# Designing a minibinder against Gloeobacter Glr2080

A phenylalanine set among aspartates marks one helix of Glr2080, a protein from Gloeobacter. It belongs to a largely helical site where charged side chains alternate with leucines and valines. The binder is an 82-residue miniprotein with two helices. All structures and outcomes here are computed, not measured.

Target sequence: MHMQKWGALPVALGLTFTLCGSAAAQVKADLALTRSLLRTDRQEVVARAMNLREKEGEVFWPLYREYQAEVTKLNDRFIPILDTVFENKPLGEPKAQQLIDEVLQIREDELKLKKTYVQKFRTVLPAPIVVRYFQLEDKLDAVDRFDLAGTIPLVK

Starting binder: STILIIILIKLLIKVIKIEKQLDESFEKSMSEVQERKKKGEEDDDEADDIMVSILLIYYYYKKIIYDIRPIIRILLRIVIKQ

Predicted structure:
Amino acid sequence: MHMQKWGALPVALGLTFTLCGSAAAQVKADLALTRSLLRTDRQEVVARAMNLREKEGEVFWPLYREYQAEVTKLNDRFIPILDTVFENKPLGEPKAQQLIDEVLQIREDELKLKKTYVQKFRTVLPAPIVVRYFQLEDKLDAVDRFDLAGTIPLVK
Amino acid sequence: STILIIILIKLLIKVIKIEKQLDESFEKSMSEVQERKKKGEEDDDEADDIMVSILLIYYYYKKIIYDIRPIIRILLRIVIKQ
């Protein structure tokens, strides 16, 4: 892992995008860049923590990328929920019910996705490696959830 | 105003320096774990646990840095438009 390069690249890309058009376009560009950088850093953490042999990596990384693409789709479903919460306005009964129902559905779909990919990884990798990977994912998810919880206000 | 723009640019530069220091500290910590493992001061399982902990802490701090930079850029755009 080449840590020095990672520190310099995000800043350079951010400065380049300050000259883009409207404020809304600048915010979208900044968000996309941030999400891309986070995906890269997560992948580097996984690579270093898993320490896979060459043959193991050859089968692991295609499935990892597929799984993370599906996770991204699930995470995208949280964006409207976050938009509602960050408006910081009292919620009416219908909106509050809609919010909690969608949150619970996303959690259920997340569990289903993990069950699917545990099986897919097990078709090409031994159980100890698959357990280690999903333990690592749980650890990284805990970090993500802690960070998100610290920034999201309680609904009023 | 020009003063607020200068302050925000200085804050962005400071965040860049902090990120560089974080990367250097991370590599030093990882190297120290490897050296203790080679000297037999840490067994393989203990070194693995410490390494995973360092990776998680590093990941957390990188997320914080990536949250701060967009905020500074947004504030700079607002000030420039004023």

In the starting model, helix 2 supplies most of the interface. Binder L55, L56, Y59 and Y60 cover a patch that includes target V45, L140, V143 and F146, while binder K63 and Y66 reach target D144 and D41, respectively. Each variant is built on the incumbent, the best design so far, and compared with it. Substitutions always refer to the binder.

## K17E

After K17E, the binder is predicted to match the starting design in affinity. This substitution reverses a charge on helix 1, but neither side chain keeps a steady contact with the target. Although the pose shifts, K17 is retained.

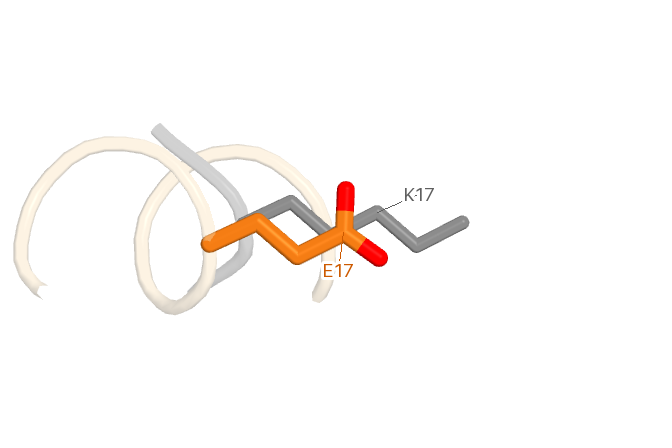
K17E, with the old side chain gray and the new one orange; target residues, blue in these close-ups, are too distant to appear here. The close-ups each come from a single predicted structure, whose polar contacts are dashed; the discussion ignores those that don't recur across predictions.

## K20E

The prediction for K20E is a neutral change. One turn farther along helix 1, lysine and glutamate again lack a lasting partner, which probably explains the indifference to charge. The pose moves, and the starting design remains the incumbent.

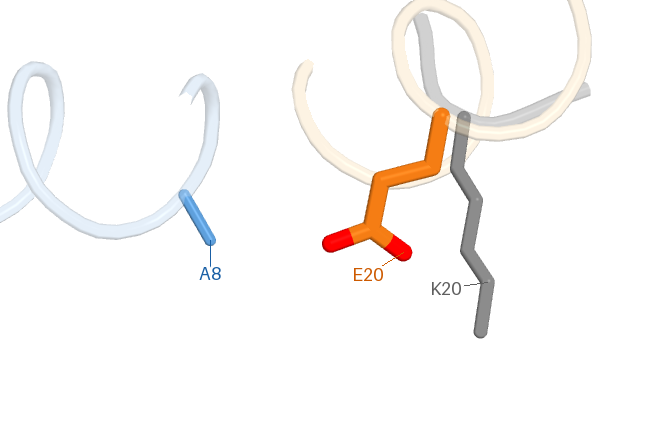
K20E, shown with target A8.

## I16F/E19N/F26G

With I16F/E19N/F26G, predicted affinity decreases. In the incumbent's helix 1, I16 rests against target V11, E19 grazes G7 and P10, and F26 lies against M3 and R48. The variant cannot be placed reliably, so its contacts are unknown. Glycine removes an aromatic surface and tends to destabilize helices, making F26G a plausible cause, but the three substitutions cannot be separated. None is kept.

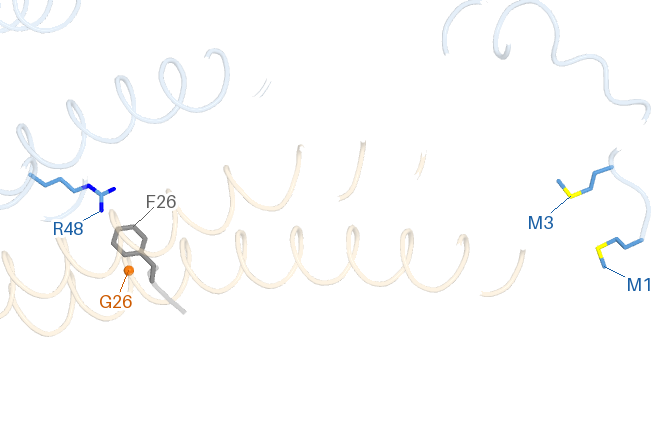
The F26G substitution, with target M1, M3 and R48.

## I16L

The binder bearing I16L is expected to engage the target about as tightly as the incumbent does. Leucine preserves hydrophobicity but branches differently. The pose shifts and the contact with target V11 lapses, suggesting that this contact is dispensable. I16 stays.

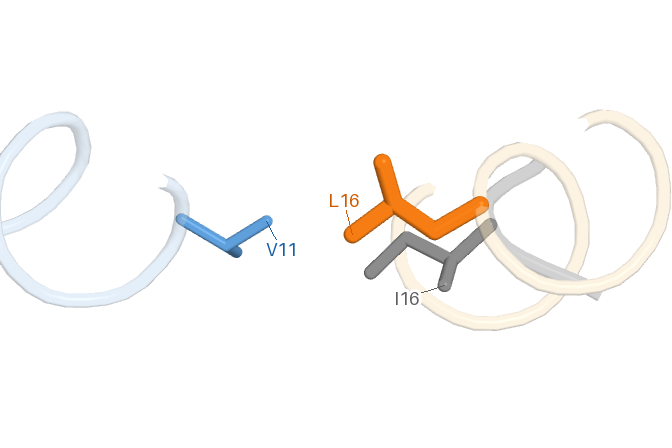
I16L, shown with target V11.

## K81R

After K81R, modelled affinity is on a par with the incumbent's. Position 81, at the end of helix 2, keeps its positive charge, and neither residue holds on to the target. The pose changes, but the substitution is not adopted.

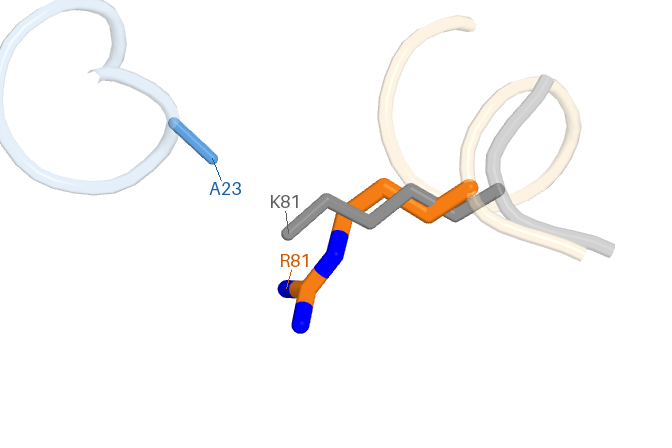
K81R, shown with target A23.

## Y58W

For Y58W, the prediction is a large improvement. On helix 2, the tyrosine touches target M3 in a loop, whereas the tryptophan lies against D41, E44 and V45 on a helix. Its broader ring can cover both the valine and the carbon portions of the acidic side chains, which probably seats the binder more firmly.

Neighboring contacts adjust as well. Binder Y59 loses its hydrogen bond to target R42 but now touches D41, binder K63 adds a salt bridge to D147, and binder P70 meets D30. The benefit may therefore extend beyond the ring itself. Y58W becomes the incumbent.

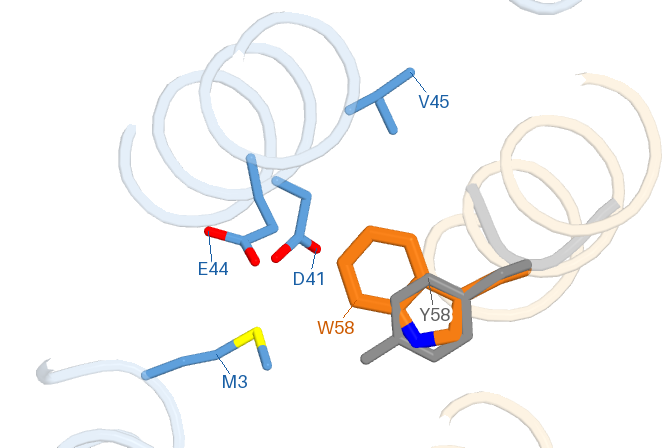
Y58W, shown with target M3, D41, E44 and V45.

## F26Y/W58M/Y66G

With F26Y/W58M/Y66G, computed affinity falls sharply. In the incumbent, F26 leans on target R48, W58 covers D41, E44 and V45, and Y66 lies across L37, L38 and D41, hydrogen-bonding to the aspartate. No dependable pose emerges for the variant. Methionine lacks the flat face of tryptophan, and glycine offers neither a ring nor a hydroxyl, so lost packing on helix 2 is a reasonable explanation. The share of each substitution is unknown, and all three are discarded.

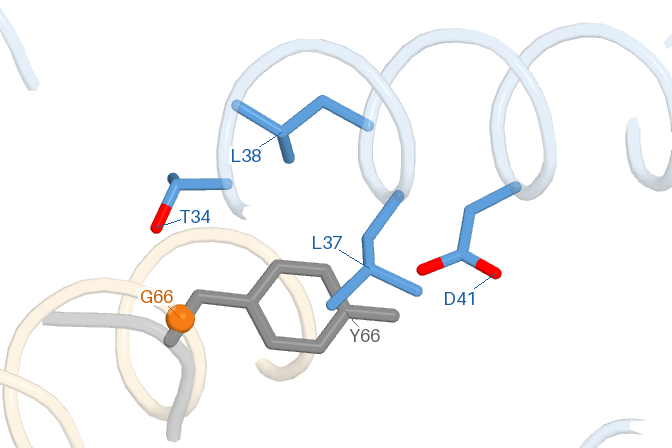
Y66G in the variant laid onto the earlier design's pose, with target T34, L37, L38 and D41.

## L56A

The binder bearing L56A is predicted to hold the target less tightly than the incumbent does. On helix 2, the leucine fits against target K139 and L140, while alanine only brushes V143. Binder V52 picks up contact with K139 and binder Y59 regains its hydrogen bond to R42, but these evidently fail to compensate. A methyl group seems too small to cover the target's leucine and the hydrocarbon stem of its lysine. L56 is retained.

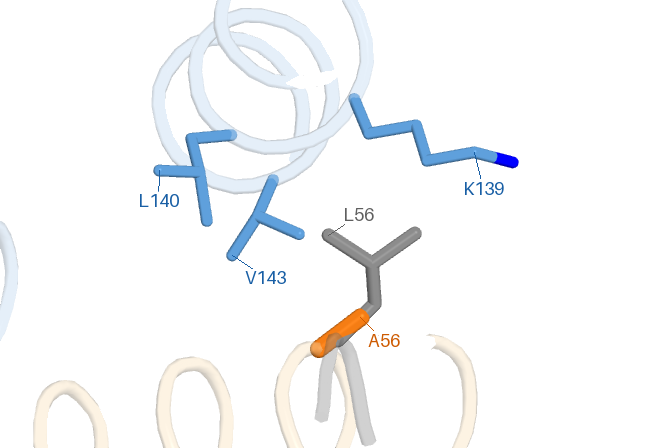
L56A, shown with target K139, L140 and V143.

## K63R

After K63R, predicted affinity is essentially unchanged. Both residues extend from helix 2 along target L38 and form salt bridges with D144 and D147. Either long, positive side chain appears to suit this spot, and the incumbent keeps its lysine.

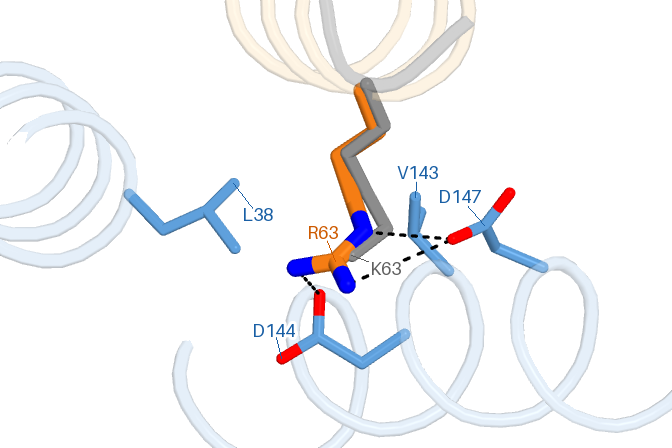
K63R, shown with target L38, V143, D144 and D147.

## D67R

The computed verdict on D67R is an improvement. The aspartate on helix 2 sits close to target D147, placing two negative charges together. Arginine forms a salt bridge with that same residue, so the gain probably comes from turning repulsion into attraction. The incumbent now carries Y58W/D67R.

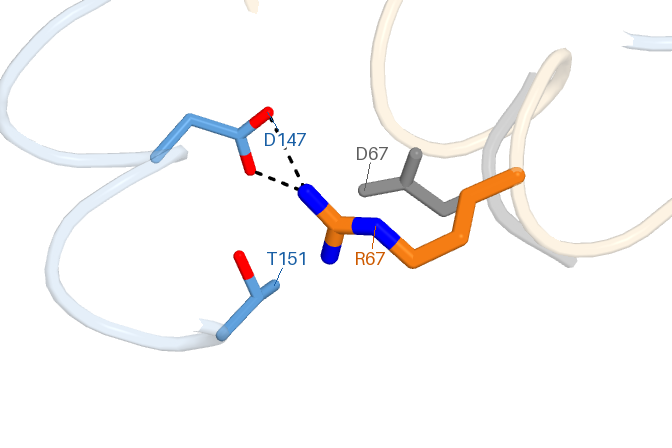
D67R, shown with target D147 and T151.

## I64L

With I64L, affinity is expected to stay put. The isoleucine on helix 2 has no persistent target contact, and leucine only skims D147. So slight a touch between a hydrocarbon and a charged residue probably offers little, and I64 stays.

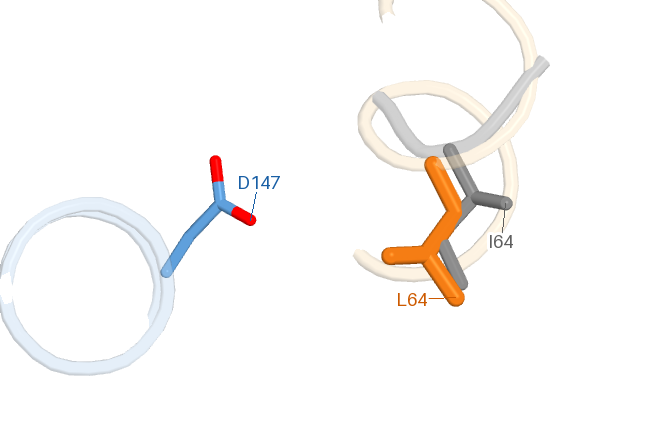
I64L, shown with target D147.

## I54T

The binder bearing I54T engages the target about as tightly as the incumbent in the prediction. Neither residue at this helix 2 position contacts the target steadily, which may be why a smaller, polar side chain is tolerated. Binder M51 gains contact with target A49 without evident benefit. The incumbent is unchanged.

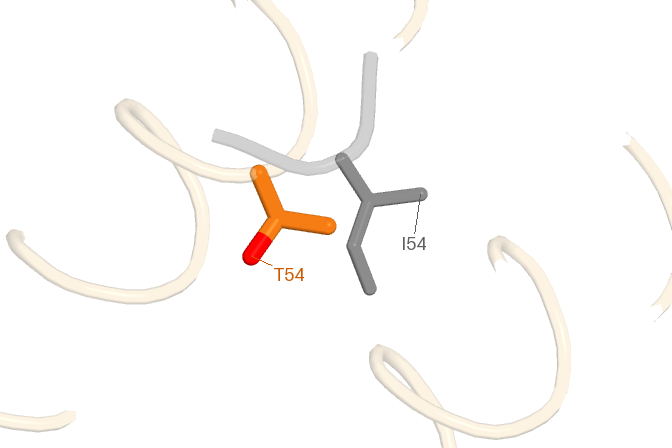
I54T, with no target residue near enough to be drawn.

## R67K

After R67K, the binder shows parity with the incumbent in modelled affinity. Lysine preserves the salt bridge to target D147 and adds a hydrogen bond to T151. Since both basic residues fare alike and aspartate fares worse, charge seems to matter more here than the shape of the charged group. R67 is retained.

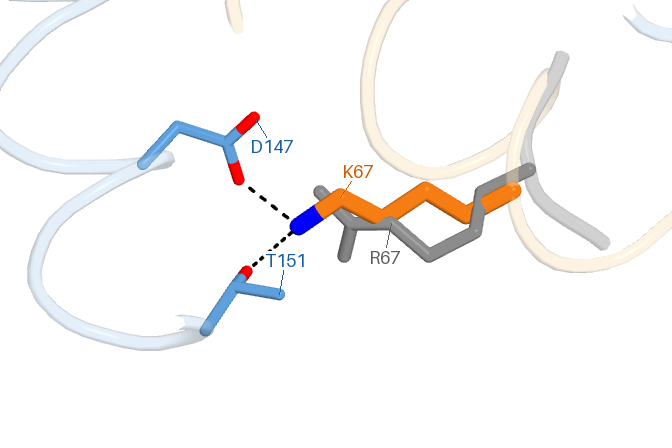
R67K, shown with target D147 and T151.

## K17E/K20E/K63R

For K17E/K20E/K63R, the predicted result is an improvement. E17 still has no steady partner, E20 just grazes target W6, and R63 keeps the lysine's contacts with L38, D144 and D147. Elsewhere, binder Y59 gains contact with target L38, and binder I74 with Q26.

Each substitution is neutral alone in an earlier background, so none can take the credit, and their own contacts do not explain the gain. A subtle resettling of the interface is possible. All three enter the incumbent.

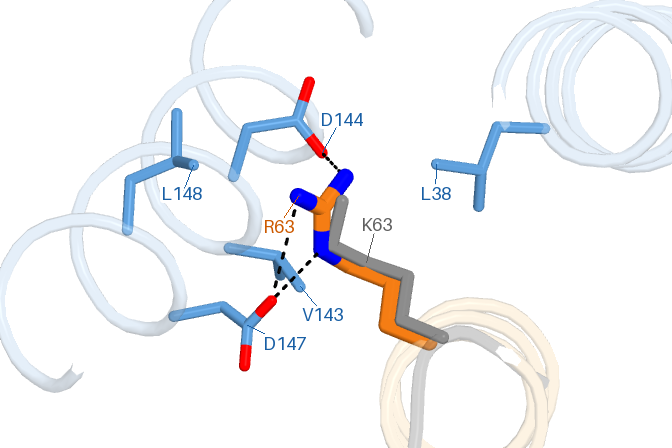
The K63R substitution, with target L38, V143, D144, D147 and L148.

## K10L

With K10L, predicted affinity holds about level. Neither the charged nor the hydrophobic residue at this helix 1 position finds a lasting partner. Binder D23 loses contact with target M3 at no apparent cost, and K10 stays.

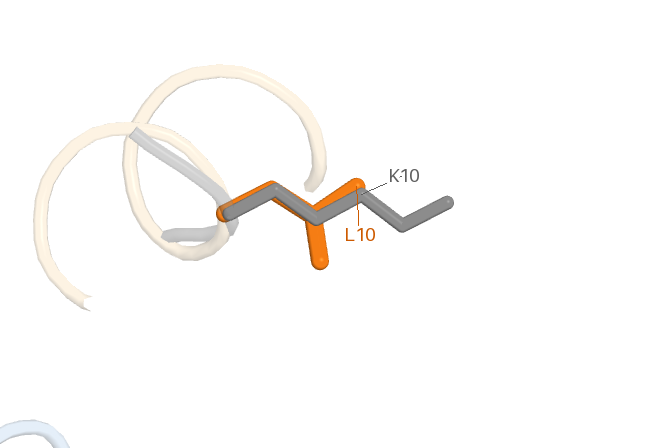
K10L, with no target residue within drawing distance.

## I74L

The binder bearing I74L is expected to bind about as tightly as the incumbent does. Late in helix 2, isoleucine rests on target Q26, while leucine only glances off Q26 and V27. This edge of the interface seems to tolerate either shape. The substitution is not kept.

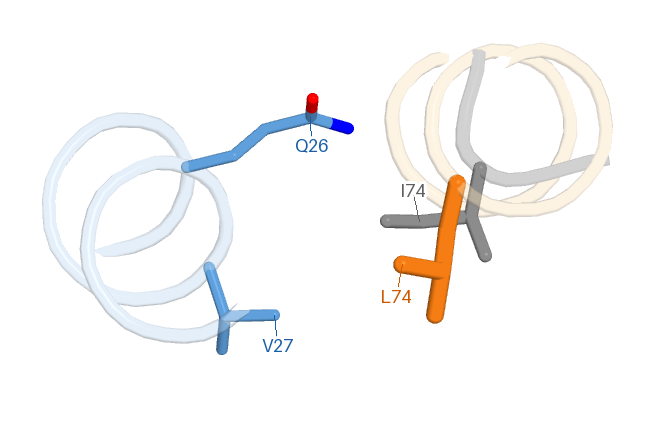
I74L, shown with target Q26 and V27.

## The resulting design

The best design carries K17E/K20E/Y58W/K63R/D67R. Its predicted binding is far better than that of the start, and its interface is modelled with confidence.

Final binder: STILIIILIKLLIKVIEIEEQLDESFEKSMSEVQERKKKGEEDDDEADDIMVSILLIWYYYKRIIYRIRPIIRILLRIVIKQ

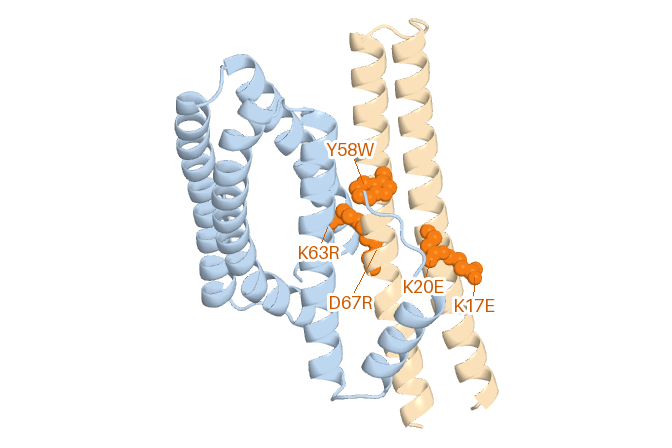
The final complex, with the target pale blue, the binder pale orange and the side chains that differ from the start as orange spheres.

## What the target wants

The predictions favor a binder whose helix 2 presents large hydrophobic side chains beside positive charges. Position 58 does best with tryptophan against target D41, E44 and V45, and position 56 prefers leucine to alanine against K139 and L140. Positions 63 and 67 suit lysine or arginine, with 63 reaching target D144 and D147, and 67 pairing with D147.

Binder L55, Y59, Y60 and Y66 complete the modelled core, with Y59 and Y66 hydrogen-bonding to target D144 and D41, respectively. At the margins, binder E27, D48 and R73 form salt bridges with target R48, R132 and D30. None of these binder residues is tested individually.

Single substitutions at binder positions 10, 16, 17, 20, 54, 64, 74 and 81 make little predicted difference, although glutamates at 17 and 20 are favored in combination with R63. The predictions argue against a negative charge facing target D147, a truncated side chain at position 56, and combinations that replace the aromatic residue at 26 or 66 with glycine.